The target is a TfoX N-terminal domain-containing protein from Bacillaceae.

Target sequence: MEGTIERFESLRTELINHYEATKGSIFGHKGLKVQGKVFVFYNEPNIVVKLKSDDVVRALKLNGAKNFDPMGGKPMREWVEIPYGDHQQWFEYSLKGMAYVKSLLKK

Starting antibody Fv, numbered sequentially along each chain: VH: QVQLVQSGAEVKKPGASVKVSCKASGYTFNESLMHWVRQAPGQGLEWMGEIIAKFGYANYNEKFKSRVTMTRDTSTSTVYMELSSLRSEDTAVYYCARSEKKGKKMLWGQGTTVTVSS VL: DIQMTQSPSSLSASVGDRVTITCRASQGKKSNRAWYQQKPGKAPKLLIYSASKLQTGVPSRFSGSGSGTDFTFTISSLQPEDIATYYCQQRDFLQWTFGQGTKLEIK

Folding the sequences together gives this model.
Amino acid sequence: MEGTIERFESLRTELINHYEATKGSIFGHKGLKVQGKVFVFYNEPNIVVKLKSDDVVRALKLNGAKNFDPMGGKPMREWVEIPYGDHQQWFEYSLKGMAYVKSLLKK
Amino acid sequence: QVQLVQSGAEVKKPGASVKVSCKASGYTFNESLMHWVRQAPGQGLEWMGEIIAKFGYANYNEKFKSRVTMTRDTSTSTVYMELSSLRSEDTAVYYCARSEKKGKKMLWGQGTTVTVSS
Amino acid sequence: DIQMTQSPSSLSASVGDRVTITCRASQGKKSNRAWYQQKPGKAPKLLIYSASKLQTGVPSRFSGSGSGTDFTFTISSLQPEDIATYYCQQRDFLQWTFGQGTKLEIK
Repeated sequence: MEGTIERFESLRTELINHYEATKGSIFGHKGLKVQGKVFVFYNEPNIVVKLKSDDVVRALKLNGAKNFDPMGGKPMREWVEIPYGDHQQWFEYSLKGMAYVKSLLKK
Repeated sequence: QVQLVQSGAEVKKPGASVKVSCKASGYTFNESLMHWVRQAPGQGLEWMGEIIAKFGYANYNEKFKSRVTMTRDTSTSTVYMELSSLRSEDTAVYYCARSEKKGKKMLWGQGTTVTVSS
Repeated sequence: DIQMTQSPSSLSASVGDRVTITCRASQGKKSNRAWYQQKPGKAPKLLIYSASKLQTGVPSRFSGSGSGTDFTFTISSLQPEDIATYYCQQRDFLQWTFGQGTKLEIK
């Protein structure tokens, strides 16, 4: 899996270096925070990103993407798991997730 | 010796397109966040968008989104801005800029004059 | 959308005067605010970032401050070489916004 964790670490580095993201974790997964809230995390070999509803609809059109369902049977409506096969889209959706979570925190 | 060198001046007719280049030298291109900013004669600065060199992902100012495309070529350390459907109002100097350390440092190209006239 | 209102649009002052230029942003934070100097035929030059921090090599007569939606740029004692147009900027996530500019002239 030479590309999976390396791809996530690359996007993590870019989001931290160029934007407001900081390192974080959730449920033992490496992730990124904006203003203290996680917007994306690595769930090998995929990422899981929090998105507003119209971006959820768009992300679910990606091959193999699905709502995150860690317990089996209770999909989380705002969290989309995006497989490594779509890794070219990971950065775009991570930015969308960052924007969404940032928008929820204050006006 | 860190520089951003832009392509030369352009004269275009309304309806045409222009593609301005910005070549980086003296530092690592692949970790750059590059911006395009224009300035019409006697007017202020207007941000057009940005591109992340590593991923080739661009974010555009909504004003230009339908007409602008930003791309990069990592093998030549060059970013490009293409503006289509030109109008006389697009006459301006177009600058590329690199932000560094979350904008604590800025490096600007010399500017490219684009003149749109019939 | 972020709205930036910079005032005044032009200013005439004498050498040695204290000069103040103001910007009002509809939203945003101190960490996102910058001031630029631009001389005719030249690219803009960053003077101040994060509202109040001087860029390396910028004389100490330049300063920035601000709170909430308002921020200011001050030249404590105007020098002849300070003739330029000055721009405020806000660097929001995925959006840069510049003020309209202030043309500064010597009487």

All structures and binding outcomes here come from computation, and none from experiment.

## Variant 1: heavy 31 and 33

The heavy chain takes E to A at position 31 and L to I at position 33. Both original residues meet target H18, E31 through a backbone hydrogen bond and L33 through packing. Against the target, the variant shows a large predicted loss in affinity. No reliable pose emerges, and neither swap can be blamed alone.

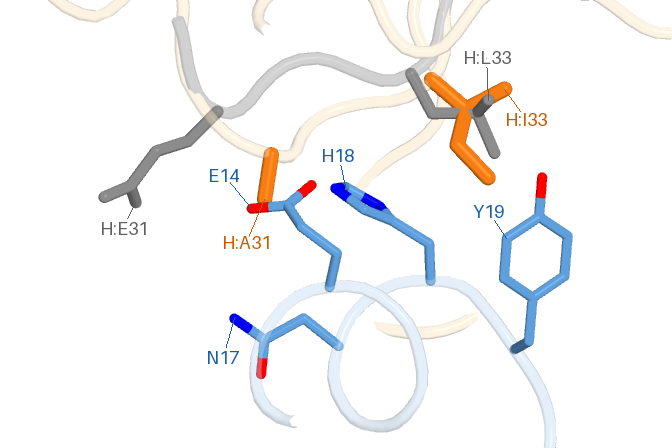
Heavy E to A at 31 and L to I at 33, overlaid on the earlier pose, with old side chains gray, new ones orange, and target E14, N17, H18 and Y19 blue. Dashes in these pictures mark polar contacts in a single prediction; the description keeps to bonds found in a majority of the models.

## Variant 2: heavy 33 and light 32

L to A at heavy position 33 accompanies N to H at light position 32. The leucine rests on target H18, while the asparagine grazes target E20. Predicted recognition of the target is much poorer. The antibody cannot be placed confidently, perhaps because alanine is too short to reach the target histidine, though the light swap may contribute.

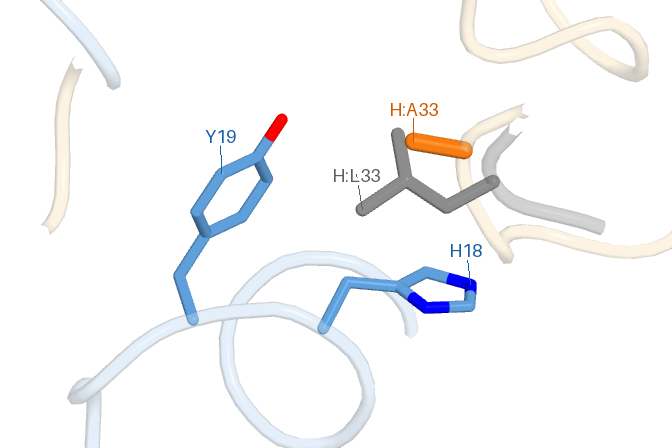
Heavy L to A at 33, overlaid on the earlier pose near target H18 and Y19.

## Variant 3: heavy 33

L to E at heavy position 33 alone replaces the leucine lying against target H18. Modelled affinity worsens sharply. No convincing complex forms, suggesting that a carboxylate substitutes poorly for nonpolar packing here.

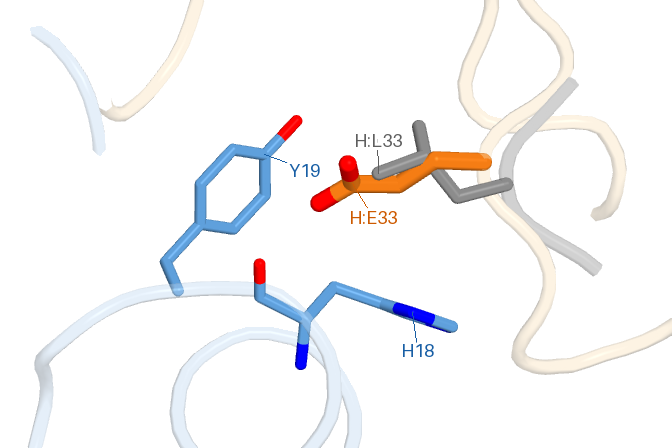
Heavy L to E at 33, overlaid on the earlier pose near target H18 and Y19.

## Variant 4: heavy 54 and 57

The heavy swaps are K to H at position 54 and Y to F at position 57. The lysine contacts target E14, and the tyrosine target F91, E92 and L95. The variant is expected to fall far short of the current lead in binding. Its placement is uncertain, so contacts cannot explain the loss.

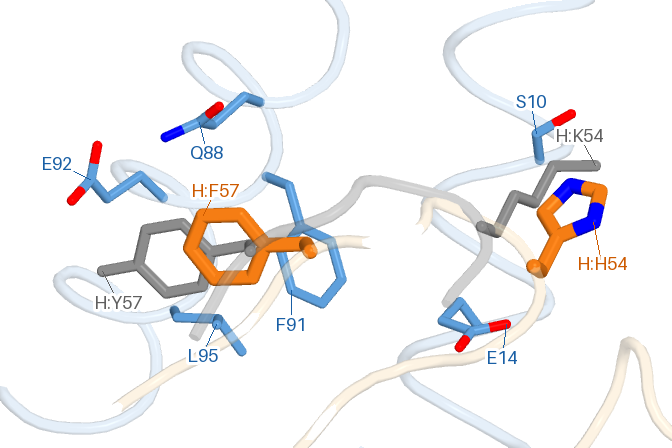
Heavy K to H at 54 and Y to F at 57, with target E14, F91, E92 and L95.

## Variant 5: heavy 50

E to Y at heavy position 50 replaces a hydrogen-bond partner of target Y19. The computed result is a large loss in affinity. No dependable pose is found; tyrosine may be too bulky, or unable to reproduce the carboxylate's bond.

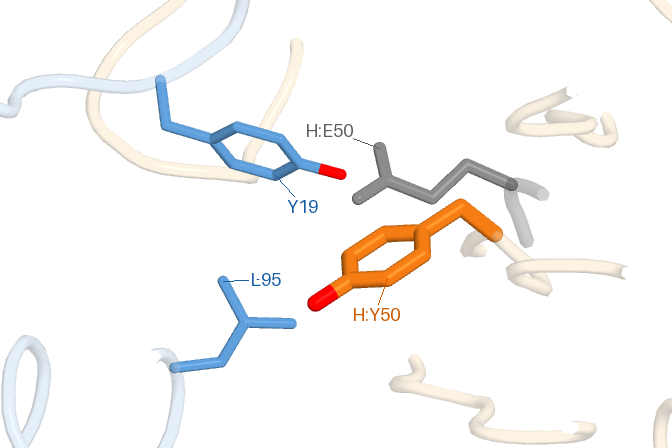
Heavy E to Y at 50, with target Y19 and L95.

## Variant 6: heavy 33

L to R at heavy position 33 again alters the residue touching target H18. Modelled recognition is far poorer, and the starting design remains the current lead. The binding geometry is unresolved. With both charges disfavored, the site probably prefers leucine's nonpolar shape.

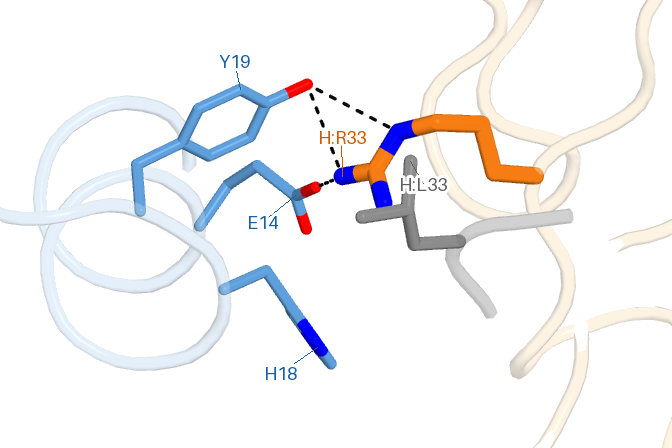
Heavy L to R at 33, with target E14, H18 and Y19.

## Variant 7: light 92

D to Y at light position 92 changes a residue without consistent target contact. Predicted affinity improves, and this variant becomes the current lead.

The tyrosine has no steady partner either, so any benefit appears indirect. The pose shifts: heavy Y57 reaches target H87, heavy N59 meets target F91, and heavy A58 forms a backbone hydrogen bond to target Q88. Heavy E31 and K102 lose their bonds to target H18 and I16, respectively.

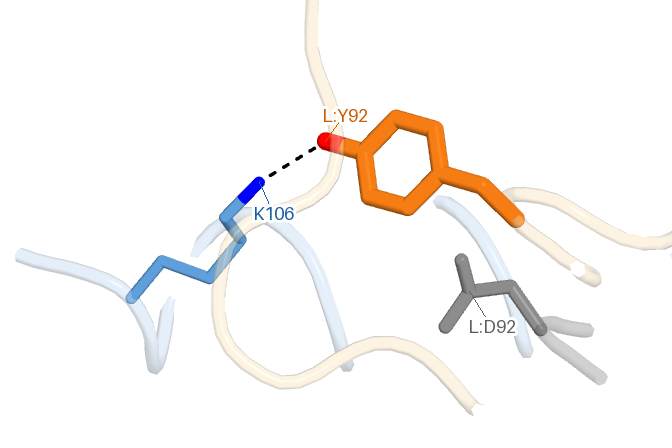
Light D to Y at 92, with target K106.

## Variant 8: light 32

N to R at light position 32 lengthens a residue that now has no lasting target contact. The variant is expected to bind less well than the current lead. Arginine only brushes target Y19, and the pose moves. Heavy E31 regains its bond to target H18 and heavy F55 gains packing, but heavy I52 leaves target H18 and heavy Y57 leaves target L11 and H87, apparently a poor exchange.

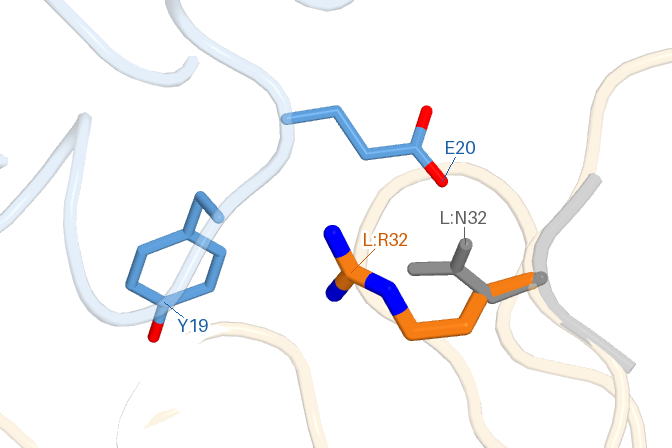
Light N to R at 32 near target Y19 and E20, with the old binder overlaid on the new pose.

## Variant 9: heavy 50

E to I at heavy position 50 replaces the glutamate still bonded to target Y19. A large loss in affinity is predicted. The complex is poorly defined, plausibly because isoleucine's side chain cannot accept a hydrogen bond.

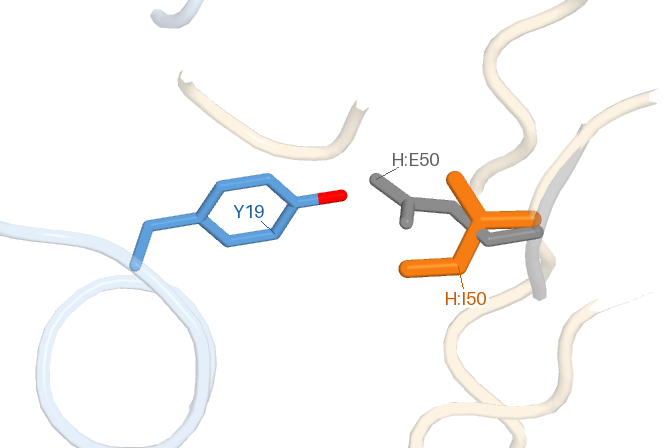
Heavy E to I at 50, overlaid on the earlier pose near target Y19.

## Variant 10: heavy 57

Y to F at heavy position 57 removes the hydroxyl from a ring contacting target L11, H87 and F91. Computed recognition is much poorer, with no trustworthy pose. This implicates the hydroxyl, although the current lead's packing contacts do not show why it matters.

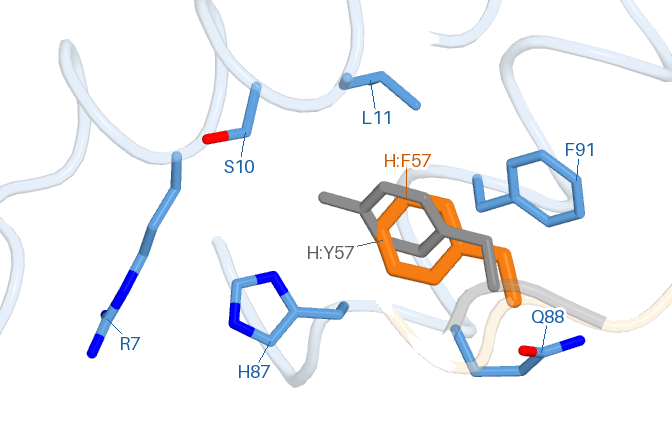
Heavy Y to F at 57, with target S10, L11, H87 and F91.

## Variant 11: heavy 50

E to P at heavy position 50 again replaces the partner of target Y19. Predicted affinity worsens greatly, and no clear pose results. Proline may strain the backbone, but the missing carboxylate is the simpler explanation for all three swaps here.

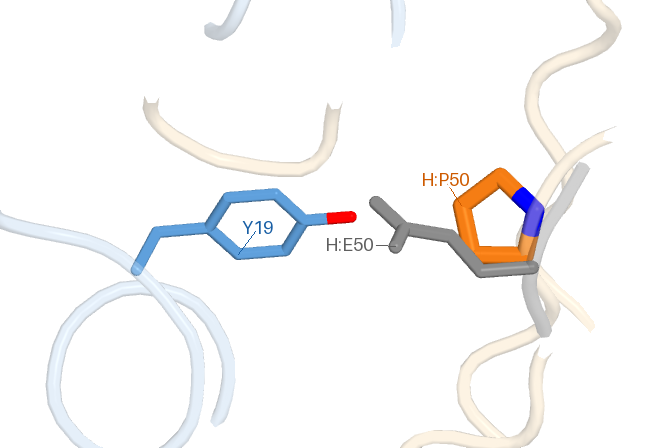
Heavy E to P at 50, overlaid on the earlier pose near target Y19.

## Variant 12: heavy 52 and light 93

I to T at heavy position 52 accompanies F to T at light position 93. The isoleucine contacts target E14, H18 and F91, and the phenylalanine target S103. The variant is expected to far surpass the current lead in binding, and both swaps carry forward.

Heavy T52 still touches target E14 and H18 and adds a hydrogen bond to that glutamate, while light T93 has no stable contact. Heavy F55 gains target T13 and a backbone bond to target E14. Heavy Y57 trades target H87 for S10, and heavy A58 loses its bond to target Q88. A small hydroxyl-bearing residue plausibly suits the nearby carboxylate, but neither swap is tested alone.

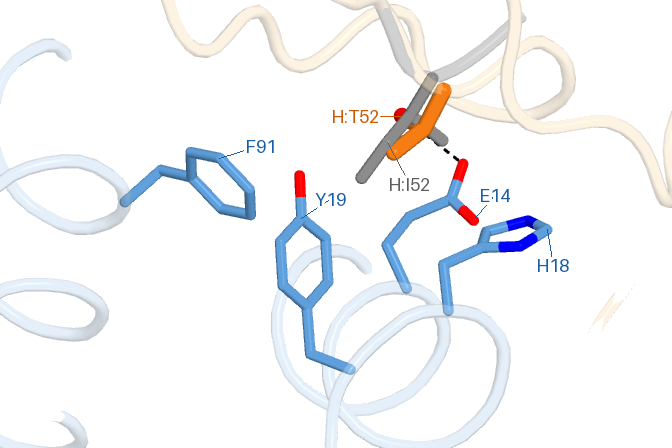
Heavy I to T at 52, with target E14, H18, Y19 and F91.

## Variant 13: heavy 55

F to L at heavy position 55 replaces a ring lying across target S10, T13 and E14. Essentially no change in affinity is predicted, and phenylalanine stays. Leucine loses target T13 but keeps the other packing and the backbone bond to target E14, adding another to target H87. Aromaticity therefore seems dispensable.

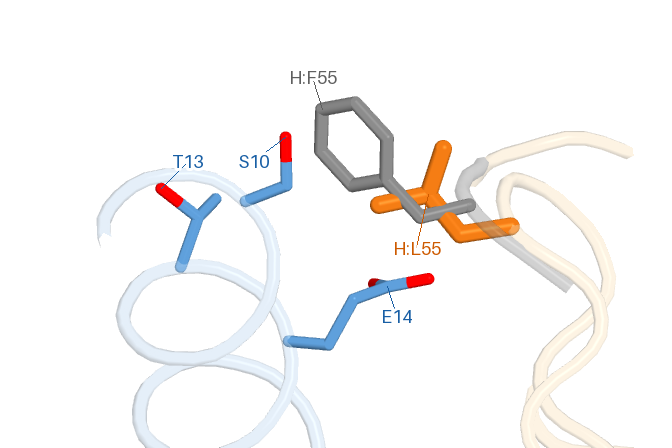
Heavy F to L at 55, with target S10, T13 and E14.

## Variant 14: heavy 57

Y to T at heavy position 57 shortens a residue that now hydrogen-bonds to target S10 and contacts target L11, E14 and F91. Predicted recognition is far poorer. In a shifted pose, threonine touches only target F91 and E92, and heavy F55 loses its bond to target E14. Threonine probably lacks the reach to span both target helices.

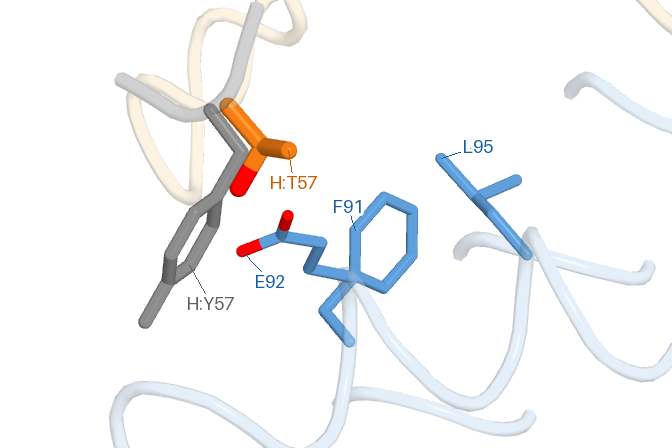
Heavy Y to T at 57 near target F91, E92 and L95, with the old binder overlaid on the new pose.

## Variant 15: heavy 58

A to Y at heavy position 58 enlarges a residue that only skims target F91. Modelled affinity improves, making this the current lead. Tyrosine lies against target Q88 and forms a backbone hydrogen bond to it. Heavy F55 and Y57 both engage target H87, although heavy K65 loses a salt bridge to target E92. The broad ring may steady the loop against this patch.

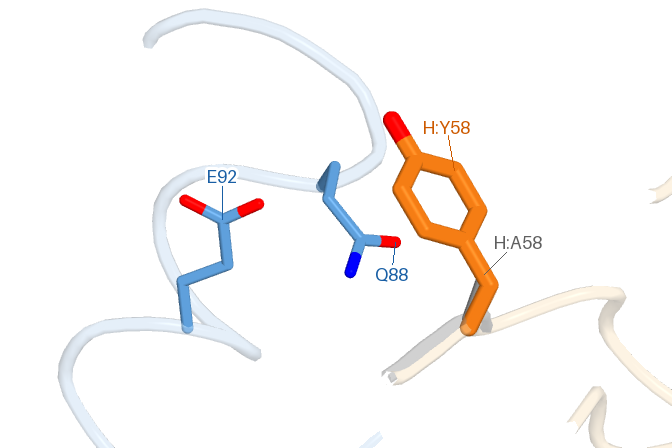
Heavy A to Y at 58, with target Q88 and E92.

## Variant 16: heavy 58

Y to M at heavy position 58 replaces the ring resting on target Q88. The variant is expected to fall short of the current lead in binding. Methionine scarcely reaches target F91, and the newly gained contacts with target H87 and Q88 vanish as the salt bridge returns. Like alanine, it seems to lack the flat surface that supports the loop.

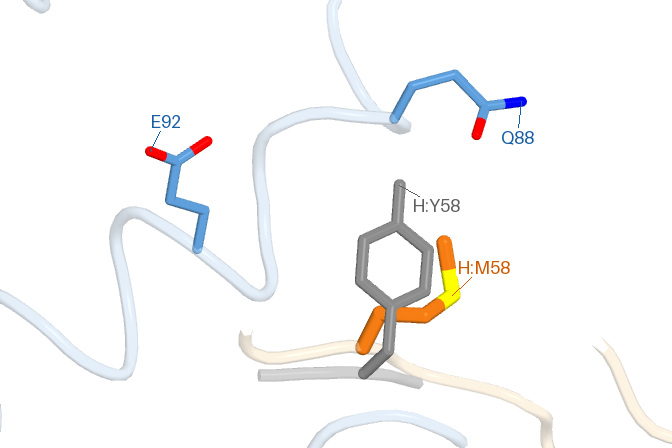
Heavy Y to M at 58, with target Q88 and E92.

## Variant 17: heavy 101

K to S at heavy position 101 trims a residue in marginal contact with target N17 and H18. Computed affinity is about unchanged, and lysine stays. Serine makes no persistent contact, while heavy K102 picks up target H18, suggesting that the replaced lysine contributes little.

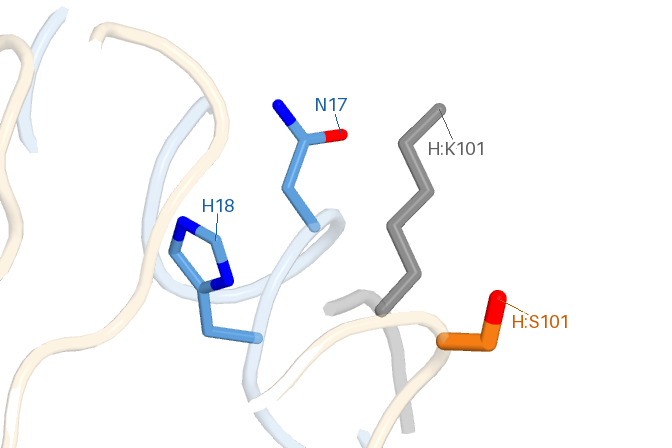
Heavy K to S at 101, with target N17 and H18.

## Variant 18: heavy 57 and 101

The heavy chain takes Y to H at position 57 and K to V at position 101. The tyrosine bonds to target S10 and contacts target L11, E14, H87 and F91; the lysine grazes target N17 and H18. Predicted recognition is poorer, and neither swap is kept.

Histidine bonds to target E14 and retains most packing but loses target S10, while valine meets target N17. Heavy K54 loses its backbone bond to target E14. The missing tyrosine hydroxyl is a plausible cause, though the swaps are not separated.

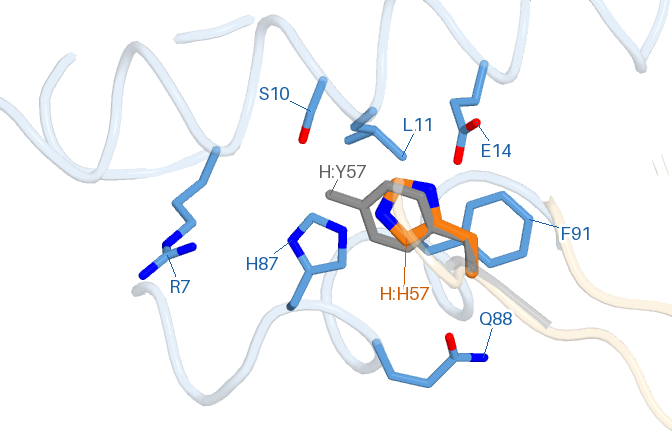
Heavy Y to H at 57, with target S10, L11, E14, H87 and F91.

## Final design and target preferences

Variant 15 is the best overall, with predicted binding far better than at the start. It carries heavy T52 and Y58 and light Y92 and T93.

Final sequence: VH: QVQLVQSGAEVKKPGASVKVSCKASGYTFNESLMHWVRQAPGQGLEWMGEITAKFGYYNYNEKFKSRVTMTRDTSTSTVYMELSSLRSEDTAVYYCARSEKKGKKMLWGQGTTVTVSS VL: DIQMTQSPSSLSASVGDRVTITCRASQGKKSNRAWYQQKPGKAPKLLIYSASKLQTGVPSRFSGSGSGTDFTFTISSLQPEDIATYYCQQRYTLQWTFGQGTKLEIK

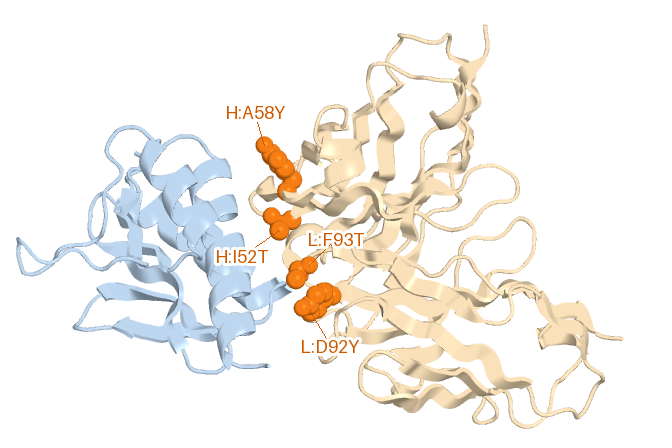
The final complex, with the target pale blue, the binder pale orange and side chains that differ from the start as orange spheres.

The predictions favor an interface carried by heavy CDR2. They call for a carboxylate at heavy 50 to bond with target Y19, tyrosine at heavy 57 to bond with target S10 while reaching target F91, and a broad ring at heavy 58 against target Q88. Threonine at heavy 52, bonding to target E14, is favored in combination with light T93. Heavy 55 accepts either phenylalanine or leucine.

Elsewhere, they favor leucine at heavy 33 against target H18 and, apparently indirectly, tyrosine at light 92. Heavy N59 and light L94 both touch target L95 but remain untested, while heavy 101 tolerates serine. The predictions argue against charge at heavy 33, replacing heavy E50 or Y57, methionine at heavy 58 and arginine at light 32.